Scientist: The starting design is an 86-residue minibinder against a membrane-associated eicosanoid/glutathione metabolism (MAPEG) protein from Mycenaceae.

The target sequence is MASSAFLYTPLSLYSIPAVWLTAFVPVMLKSAAINKLKGFNNVQPRGNTARVSGDSKIPPAIAQRIERMEGAHFNGNENFPIWVAAVLAGKFAGLDNYTMNVVSLSYVFGRTLYNYIYINQTTRFQSALRSLVFFGSLSLPMYLLFSAANKLAKQ

The binder starts as SEELEELKKLEEILEALKEDESGKISPPEKIFAGPIYALFALHYIDKLAEEKGPDDPEVQKAQDKVLEVLGDFTASVFAEIAAEAN

Structure prediction before any mutation:
Amino acid sequence: MASSAFLYTPLSLYSIPAVWLTAFVPVMLKSAAINKLKGFNNVQPRGNTARVSGDSKIPPAIAQRIERMEGAHFNGNENFPIWVAAVLAGKFAGLDNYTMNVVSLSYVFGRTLYNYIYINQTTRFQSALRSLVFFGSLSLPMYLLFSAANKLAKQ
Amino acid sequence: SEELEELKKLEEILEALKEDESGKISPPEKIFAGPIYALFALHYIDKLAEEKGPDDPEVQKAQDKVLEVLGDFTASVFAEIAAEAN
Repeated sequence: MASSAFLYTPLSLYSIPAVWLTAFVPVMLKSAAINKLKGFNNVQPRGNTARVSGDSKIPPAIAQRIERMEGAHFNGNENFPIWVAAVLAGKFAGLDNYTMNVVSLSYVFGRTLYNYIYINQTTRFQSALRSLVFFGSLSLPMYLLFSAANKLAKQ
Repeated sequence: SEELEELKKLEEILEALKEDESGKISPPEKIFAGPIYALFALHYIDKLAEEKGPDDPEVQKAQDKVLEVLGDFTASVFAEIAAEAN
């Protein structure tokens, strides 16, 4: 079928901007939320979360959610380079298109789910689930990096 | 409930994937099953907590079971990746 044939087409590089976007959306949500609450301070842009957290007129649950949006953004940025390296290493080593595409789709989904749980979590259970999704998702770039390295080492 | 039945089916799938040595299912395909289980577990637990209260022993037992299942599966995935790195 035509839909299954696309998994054999070299599409994994598109996951790089897609994963970047998963990291960018949380900071967009944060900035929009802050702007609605008290206006975004673009002179000290990195101080905005503290302005919200230090404002006693803002309900703690709202401030805490904004902090988690920022945390999700930082986590995305921290993990973006390893994903870029994994995709490029996999293509360089000649890993098959099916593997590259399945891993790429899975990683975009895993990063999206991570952000969703992080932003919405309020319990220890939900945070534990977030951590397990993080480590499960991390295994995807690790799989590509090791597969690429092993393939090249056996040449 | 419908959510519980779906979650139990996914638990059976995760267990089968942990024990699968046929080579027909690649590690990336196995890895993807974990986040899917997490999504359904999140939904089921949220609904159960709304119905019974977050401190109800049934909710806590379900939470513990979910973390055990997903934790064991995640560890199994990493072990499989490490074995293939040889």

How does it sit?

Colleague: Its second and third helices lie along a helical, mostly hydrophobic surface. Helix 2 runs from the target's Y98 and Y143, past F109 and L113, to F125. Helix 3 returns from F125, along L132 and F135, to F146 and N150. Every structure and binding effect here is computed, with nothing measured.

Scientist: The first candidate has P27→K in helix 2 and F78→H in helix 3. What happens?

Colleague: Predicted affinity stays about level. K27 gives up proline's contact with the target's Y143, which the binder's I25 picks up. H78 keeps phenylalanine's contact with the target's F135 and hydrogen-bonds to its backbone, but leaves S139. The binder's E29 also loses its hydrogen bond to the target's Y98. Gains and losses may cancel, and neither replacement is kept.

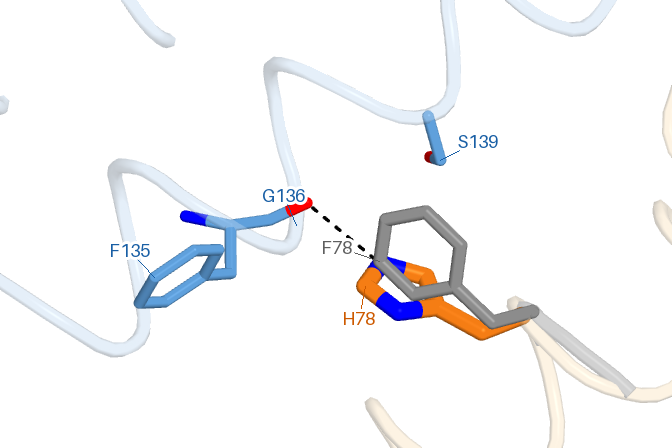
F78→H beside the target's F135, G136 and S139, with the old side chain gray, the new one orange and target residues blue. Throughout, dashed lines are the polar contacts of just the one model drawn; the text follows the consensus of the predictions, so the two can differ.

Scientist: What about L70→I, in helix 3?

Colleague: Predicted affinity decreases. Leucine rests against the target's L132, whereas isoleucine meets L129. Farther along, the binder's T74 leaves the target's F135, and E84 loses its backbone hydrogen bond to N150. Isoleucine branches closer to the backbone, which may shift how the helix sits despite equal size. L70 stays.

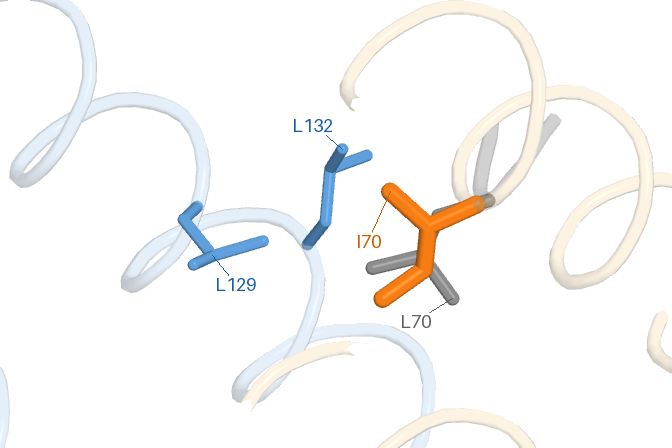
L70→I with the target's L129 and L132.

Scientist: And D46→S, in helix 2?

Colleague: There is no real change in predicted affinity. Aspartate hydrogen-bonds to the target's Q126, while the shorter serine finds no steady partner. That bond seems to contribute little, perhaps because water can satisfy these groups equally well. The starting design remains the best design so far.

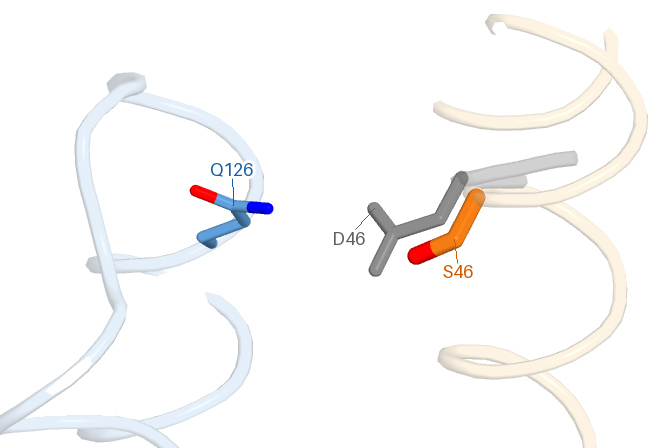
D46→S near the target's Q126.

Scientist: How do E29→Y in helix 2 and Q63→I in helix 3 fare together?

Colleague: Predicted affinity decreases sharply. Beforehand, E29 hydrogen-bonds to the target's Y98 and Q63 leans on its F125. The candidate cannot be placed reliably on the target, so there are no new contacts to interpret. Both replacements remove polar side chains, but I can't assign the loss to either. Both are dropped.

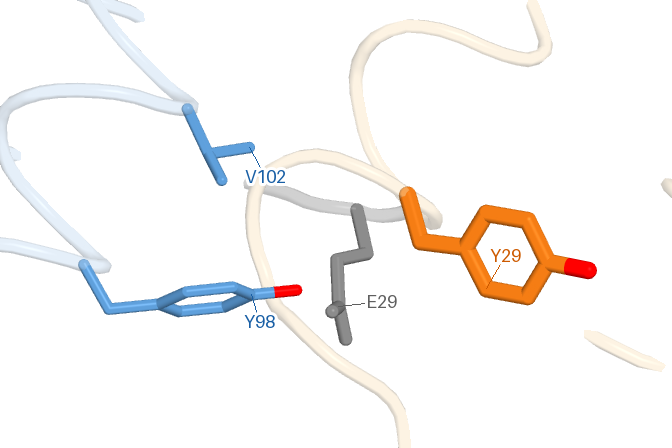
E29→Y, with the candidate laid onto the earlier design's pose, near the target's Y98 and V102.

Scientist: What does F32→A do in helix 2?

Colleague: It increases predicted affinity. Phenylalanine lies against the target's S106 and F109, while alanine only grazes S106. Its neighbors make new contacts, though: the binder's P28 reaches the target's T99, I31 trades S139 for Y143, and L39 meets F109. Removing the ring may let the helix settle more comfortably. This becomes the best design so far.

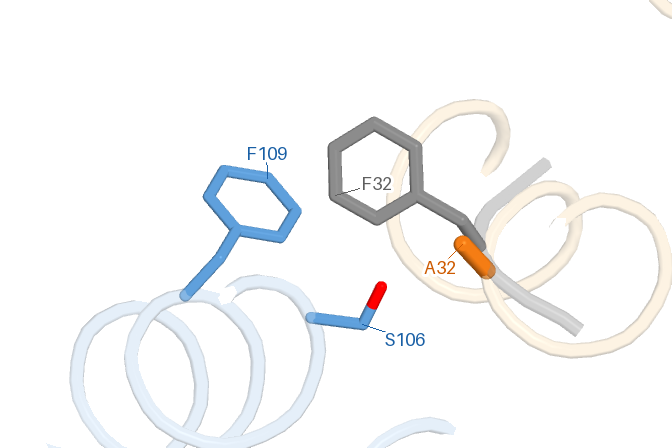
F32→A opposite the target's S106 and F109.

Scientist: On that background, what about Q63→E?

Colleague: Predicted affinity hardly moves. Glutamate has nearly the shape of glutamine and leans on the target's F125 as well, so this contact appears indifferent to the added charge. Q63 stays.

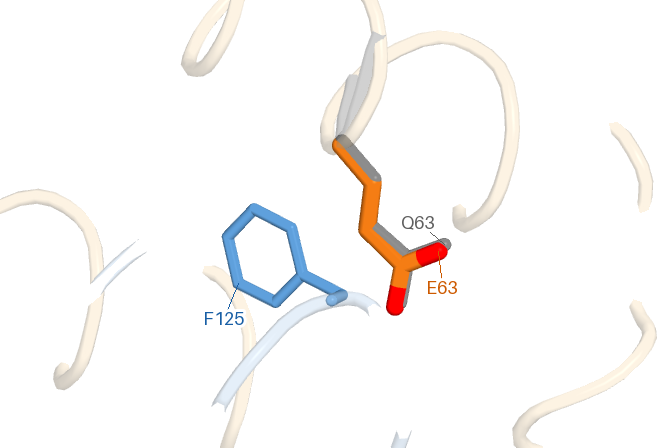
Q63→E beside the target's F125.

Scientist: Next come V66→I and F78→M, both in helix 3.

Colleague: With this pair, predicted affinity increases. Isoleucine keeps valine's contact with the target's F125 and offers an extra carbon. Methionine stays against F135 but lacks phenylalanine's firm contact with S139. The binder's I31 regains the target's S139, and I81 reaches M142. Fuller packing at 66 or flexibility at 78 could be responsible, and I can't separate them. Both carry forward.

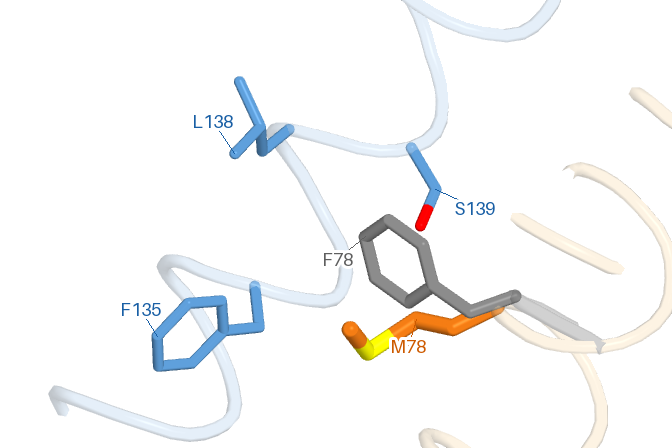
F78→M with the target's F135, L138 and S139.

Scientist: What about P35→V in helix 2 with I81→V in helix 3?

Colleague: That leaves predicted affinity about where it is. V35 adds the target's G110 and L113 to proline's contact with F109. The smaller V81 keeps the target's M142 and F146 but swaps S139 for Y143. Broader hydrophobic contact at 35 brings no net benefit in this pairing, and neither is adopted.

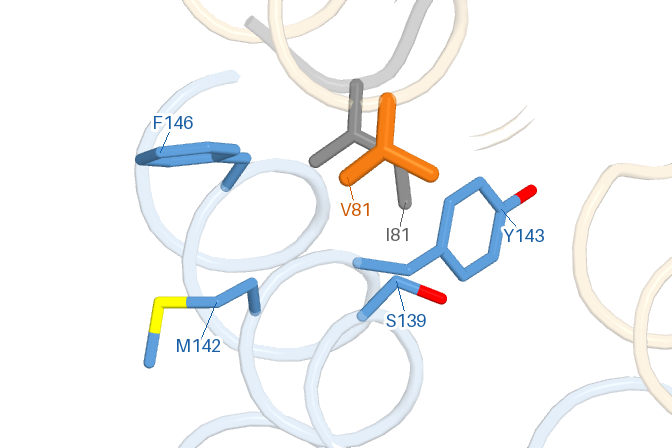
I81→V among the target's S139, M142, Y143 and F146.

Scientist: And the helix 3 neighbors I66→E and L67→Y?

Colleague: The decrease in predicted affinity is large. I66 and L67 both press against the target's F125, with L67 also reaching A128. After the replacements, no dependable binding arrangement emerges. A charge beside that hydrophobic patch could be costly, and tyrosine could crowd it, but either explanation is an inference. I66 and L67 stay.

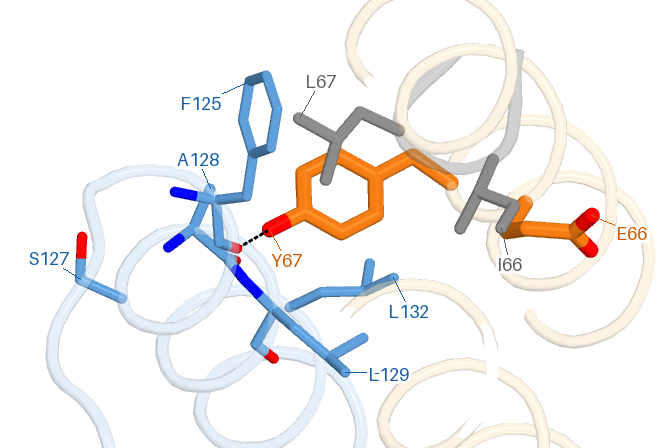
L67→Y and I66→E near the target's F125, S127, A128, L129 and L132.

Scientist: Back in helix 2, how does A32→W do?

Colleague: Predicted affinity decreases steeply. Where alanine only brushes the target's S106, tryptophan hydrogen-bonds to it and lies against L105 and F109 too. Meanwhile the binder's P28 loses the target's V102, and I31 moves from S139 and Y143 to G136. The contacts alone don't explain so large a drop. Since alanine also outperforms phenylalanine, I infer that a bulky ring fits poorly here. A32 stays.

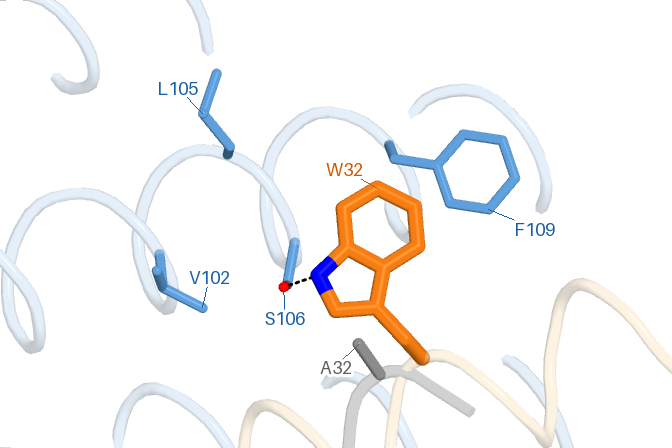
A32→W with the target's V102, L105, S106 and F109.

Scientist: What about I36→T, a turn farther along?

Colleague: Predicted affinity is essentially unchanged. Isoleucine only skims the target's F109, and threonine does likewise, although the binder's A38 slips off the target's L129. Such a marginal position seems to tolerate a smaller, more polar side chain. I36 is retained.

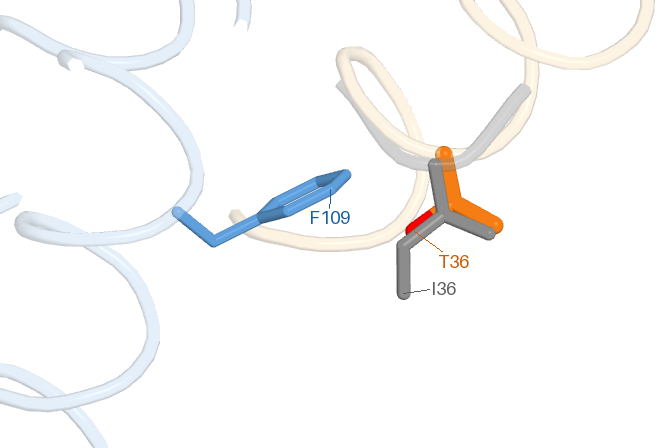
I36→T near the target's F109.

Scientist: And E29→M?

Colleague: No appreciable shift in predicted affinity follows. Glutamate hydrogen-bonds to the target's Y98 and rests against both it and V102, whereas methionine keeps only V102. That hydrogen bond looks dispensable, but nothing is gained, so E29 stays.

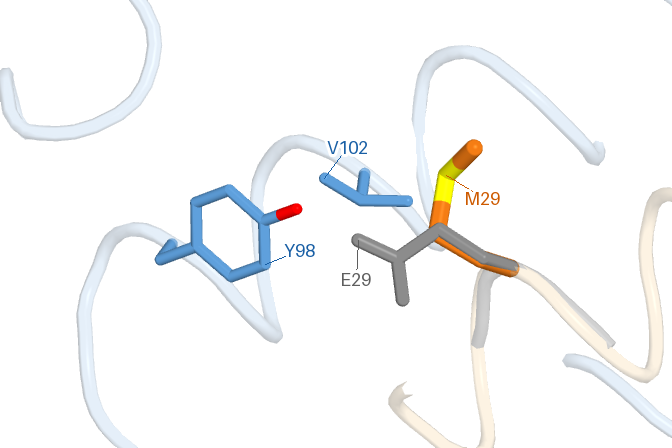
E29→M with the target's Y98 and V102.

Scientist: What happens with P35→E?

Colleague: Predicted affinity increases. Glutamate preserves proline's contact with the target's F109 and adds a hydrogen bond to S106. The binder's P28 also exchanges the target's V102 for L140, and I31 moves from S139 and Y143 to G136. Plausibly, glutamate's carbon stem suits the aromatic ring while its tip reaches a hydroxyl on this otherwise greasy surface. This is now the best design so far.

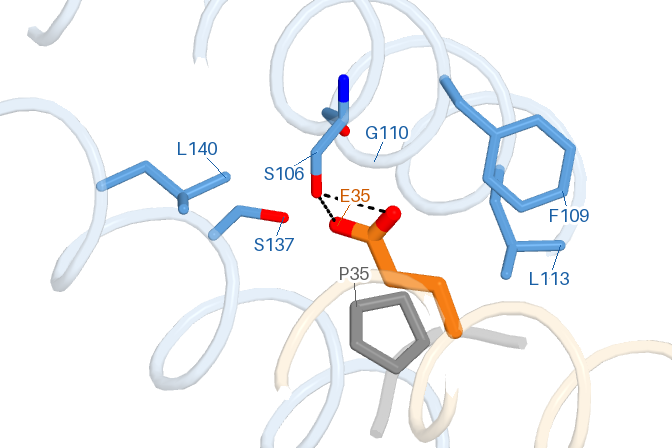
P35→E among the target's S106, F109, G110, L113, S137 and L140.

Scientist: Then how about E35→A with M78→F?

Colleague: Together they decrease predicted affinity. Alanine still touches the target's F109 but cannot hydrogen-bond to S106. Phenylalanine sits firmly against F135 and S139, which methionine now only brushes. However, the binder's I81 loses the target's S139, and E84 its backbone bond to N150. The missing bond at 35, the rigid ring at 78, or both may be responsible. E35 and M78 stay.

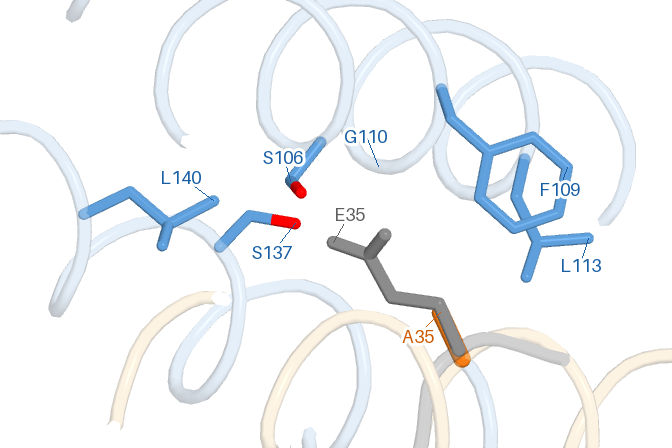
E35→A among the target's S106, F109, G110, L113, S137 and L140.

Scientist: What about E29→Y paired with A85→L, at the end of helix 3?

Colleague: Here predicted affinity decreases. Tyrosine keeps glutamate's hydrogen bond and contact with the target's Y98 and adds V102. Leucine meets the target's F146, as alanine does. The binder's I81 again leaves the target's S139, and E84 loses its bond to N150, so leucine may be nudging the helix end away. Yet both candidates containing Y29 fare worse, and tyrosine could contribute. Neither is kept.

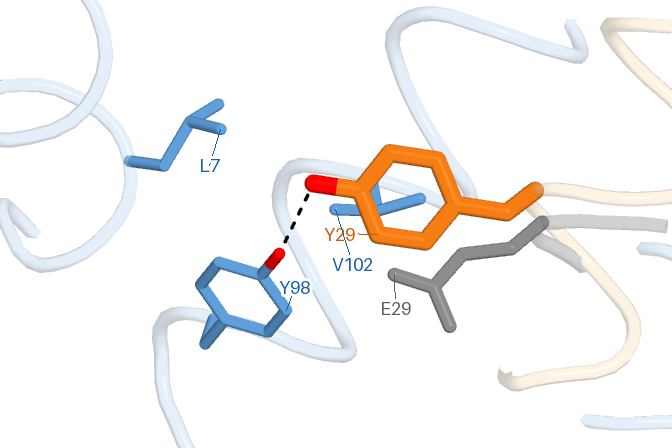
E29→Y near the target's L7, Y98 and V102.

Scientist: And A32→L with E35→S?

Colleague: Predicted affinity holds about steady. Leucine reaches the target's S106 and F109 more fully than alanine. Serine keeps F109 but loses glutamate's hydrogen bond to S106, which instead bonds to the backbone of the binder's P28. These changes may offset each other, and they suggest that position 32 has room for more than alanine, at least beside serine. A32 and E35 remain.

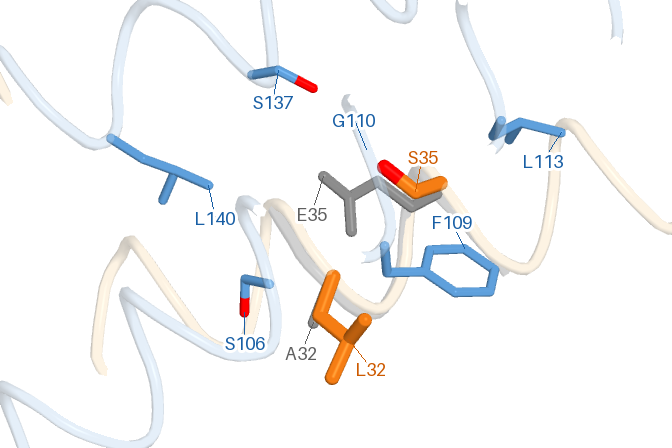
E35→S and A32→L with the target's S106, F109, G110, L113, S137 and L140.

Scientist: What does A85→S do?

Colleague: It makes little difference to predicted affinity. Serine rests against the target's F146 just as alanine does, so a small polar side chain seems acceptable. A85 stays.

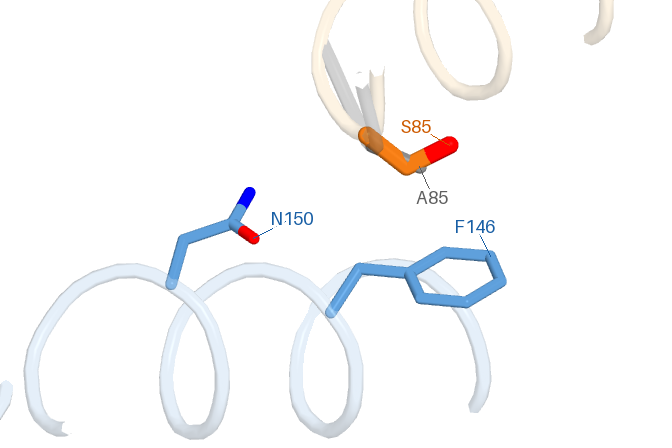
A85→S near the target's F146 and N150.

Scientist: Which design is best overall?

Colleague: The one carrying F32→A, P35→E, V66→I and F78→M. Its predicted affinity increases greatly over the starting design's, and its interface is modelled with confidence.

Its sequence is SEELEELKKLEEILEALKEDESGKISPPEKIAAGEIYALFALHYIDKLAEEKGPDDPEVQKAQDKILEVLGDFTASVMAEIAAEAN

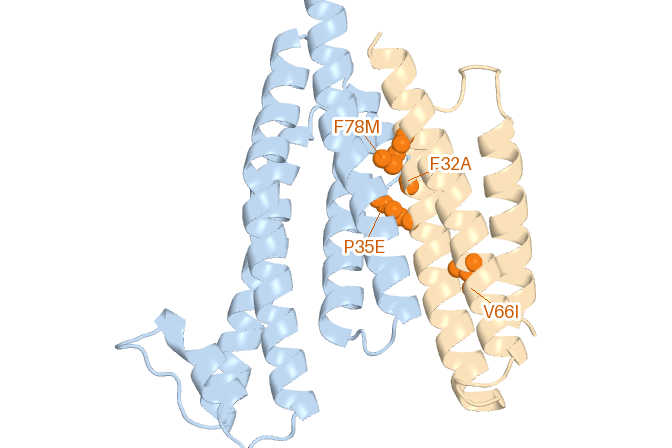
The whole final complex, with the target pale blue, the binder pale orange and side chains that differ from the start as orange spheres.

Scientist: So what does this target want from a binder?

Colleague: The predictions favor a largely hydrophobic face. The binder's I45, I66 and L67 gather around the target's F125, while A38, L39, L42 and L70 cover L113, Y116, L129 and L132. At the other end, the binder's P27, P28, I31 and I81 meet the patch around the target's L140 and Y143. Several of these are never varied, so only their modelled contacts support them.

Opposite the target's S106 and F109, the predictions favor alanine at binder position 32 and glutamate at 35, which combines packing with a hydrogen bond. They prefer leucine at 70, support isoleucine at 66 and methionine at 78 as a pair, and accept alanine or serine at 85. Positions 36, 46 and 63 tolerate the polar replacements tried, and 29 accepts methionine.

They argue against large aromatic rings at 32 and isoleucine at 70. They also disfavor glutamate at 66 with tyrosine at 67, and tyrosine at 29 with either isoleucine at 63 or leucine at 85. On this surface, a side chain's fit appears to matter more than how much of the target it touches.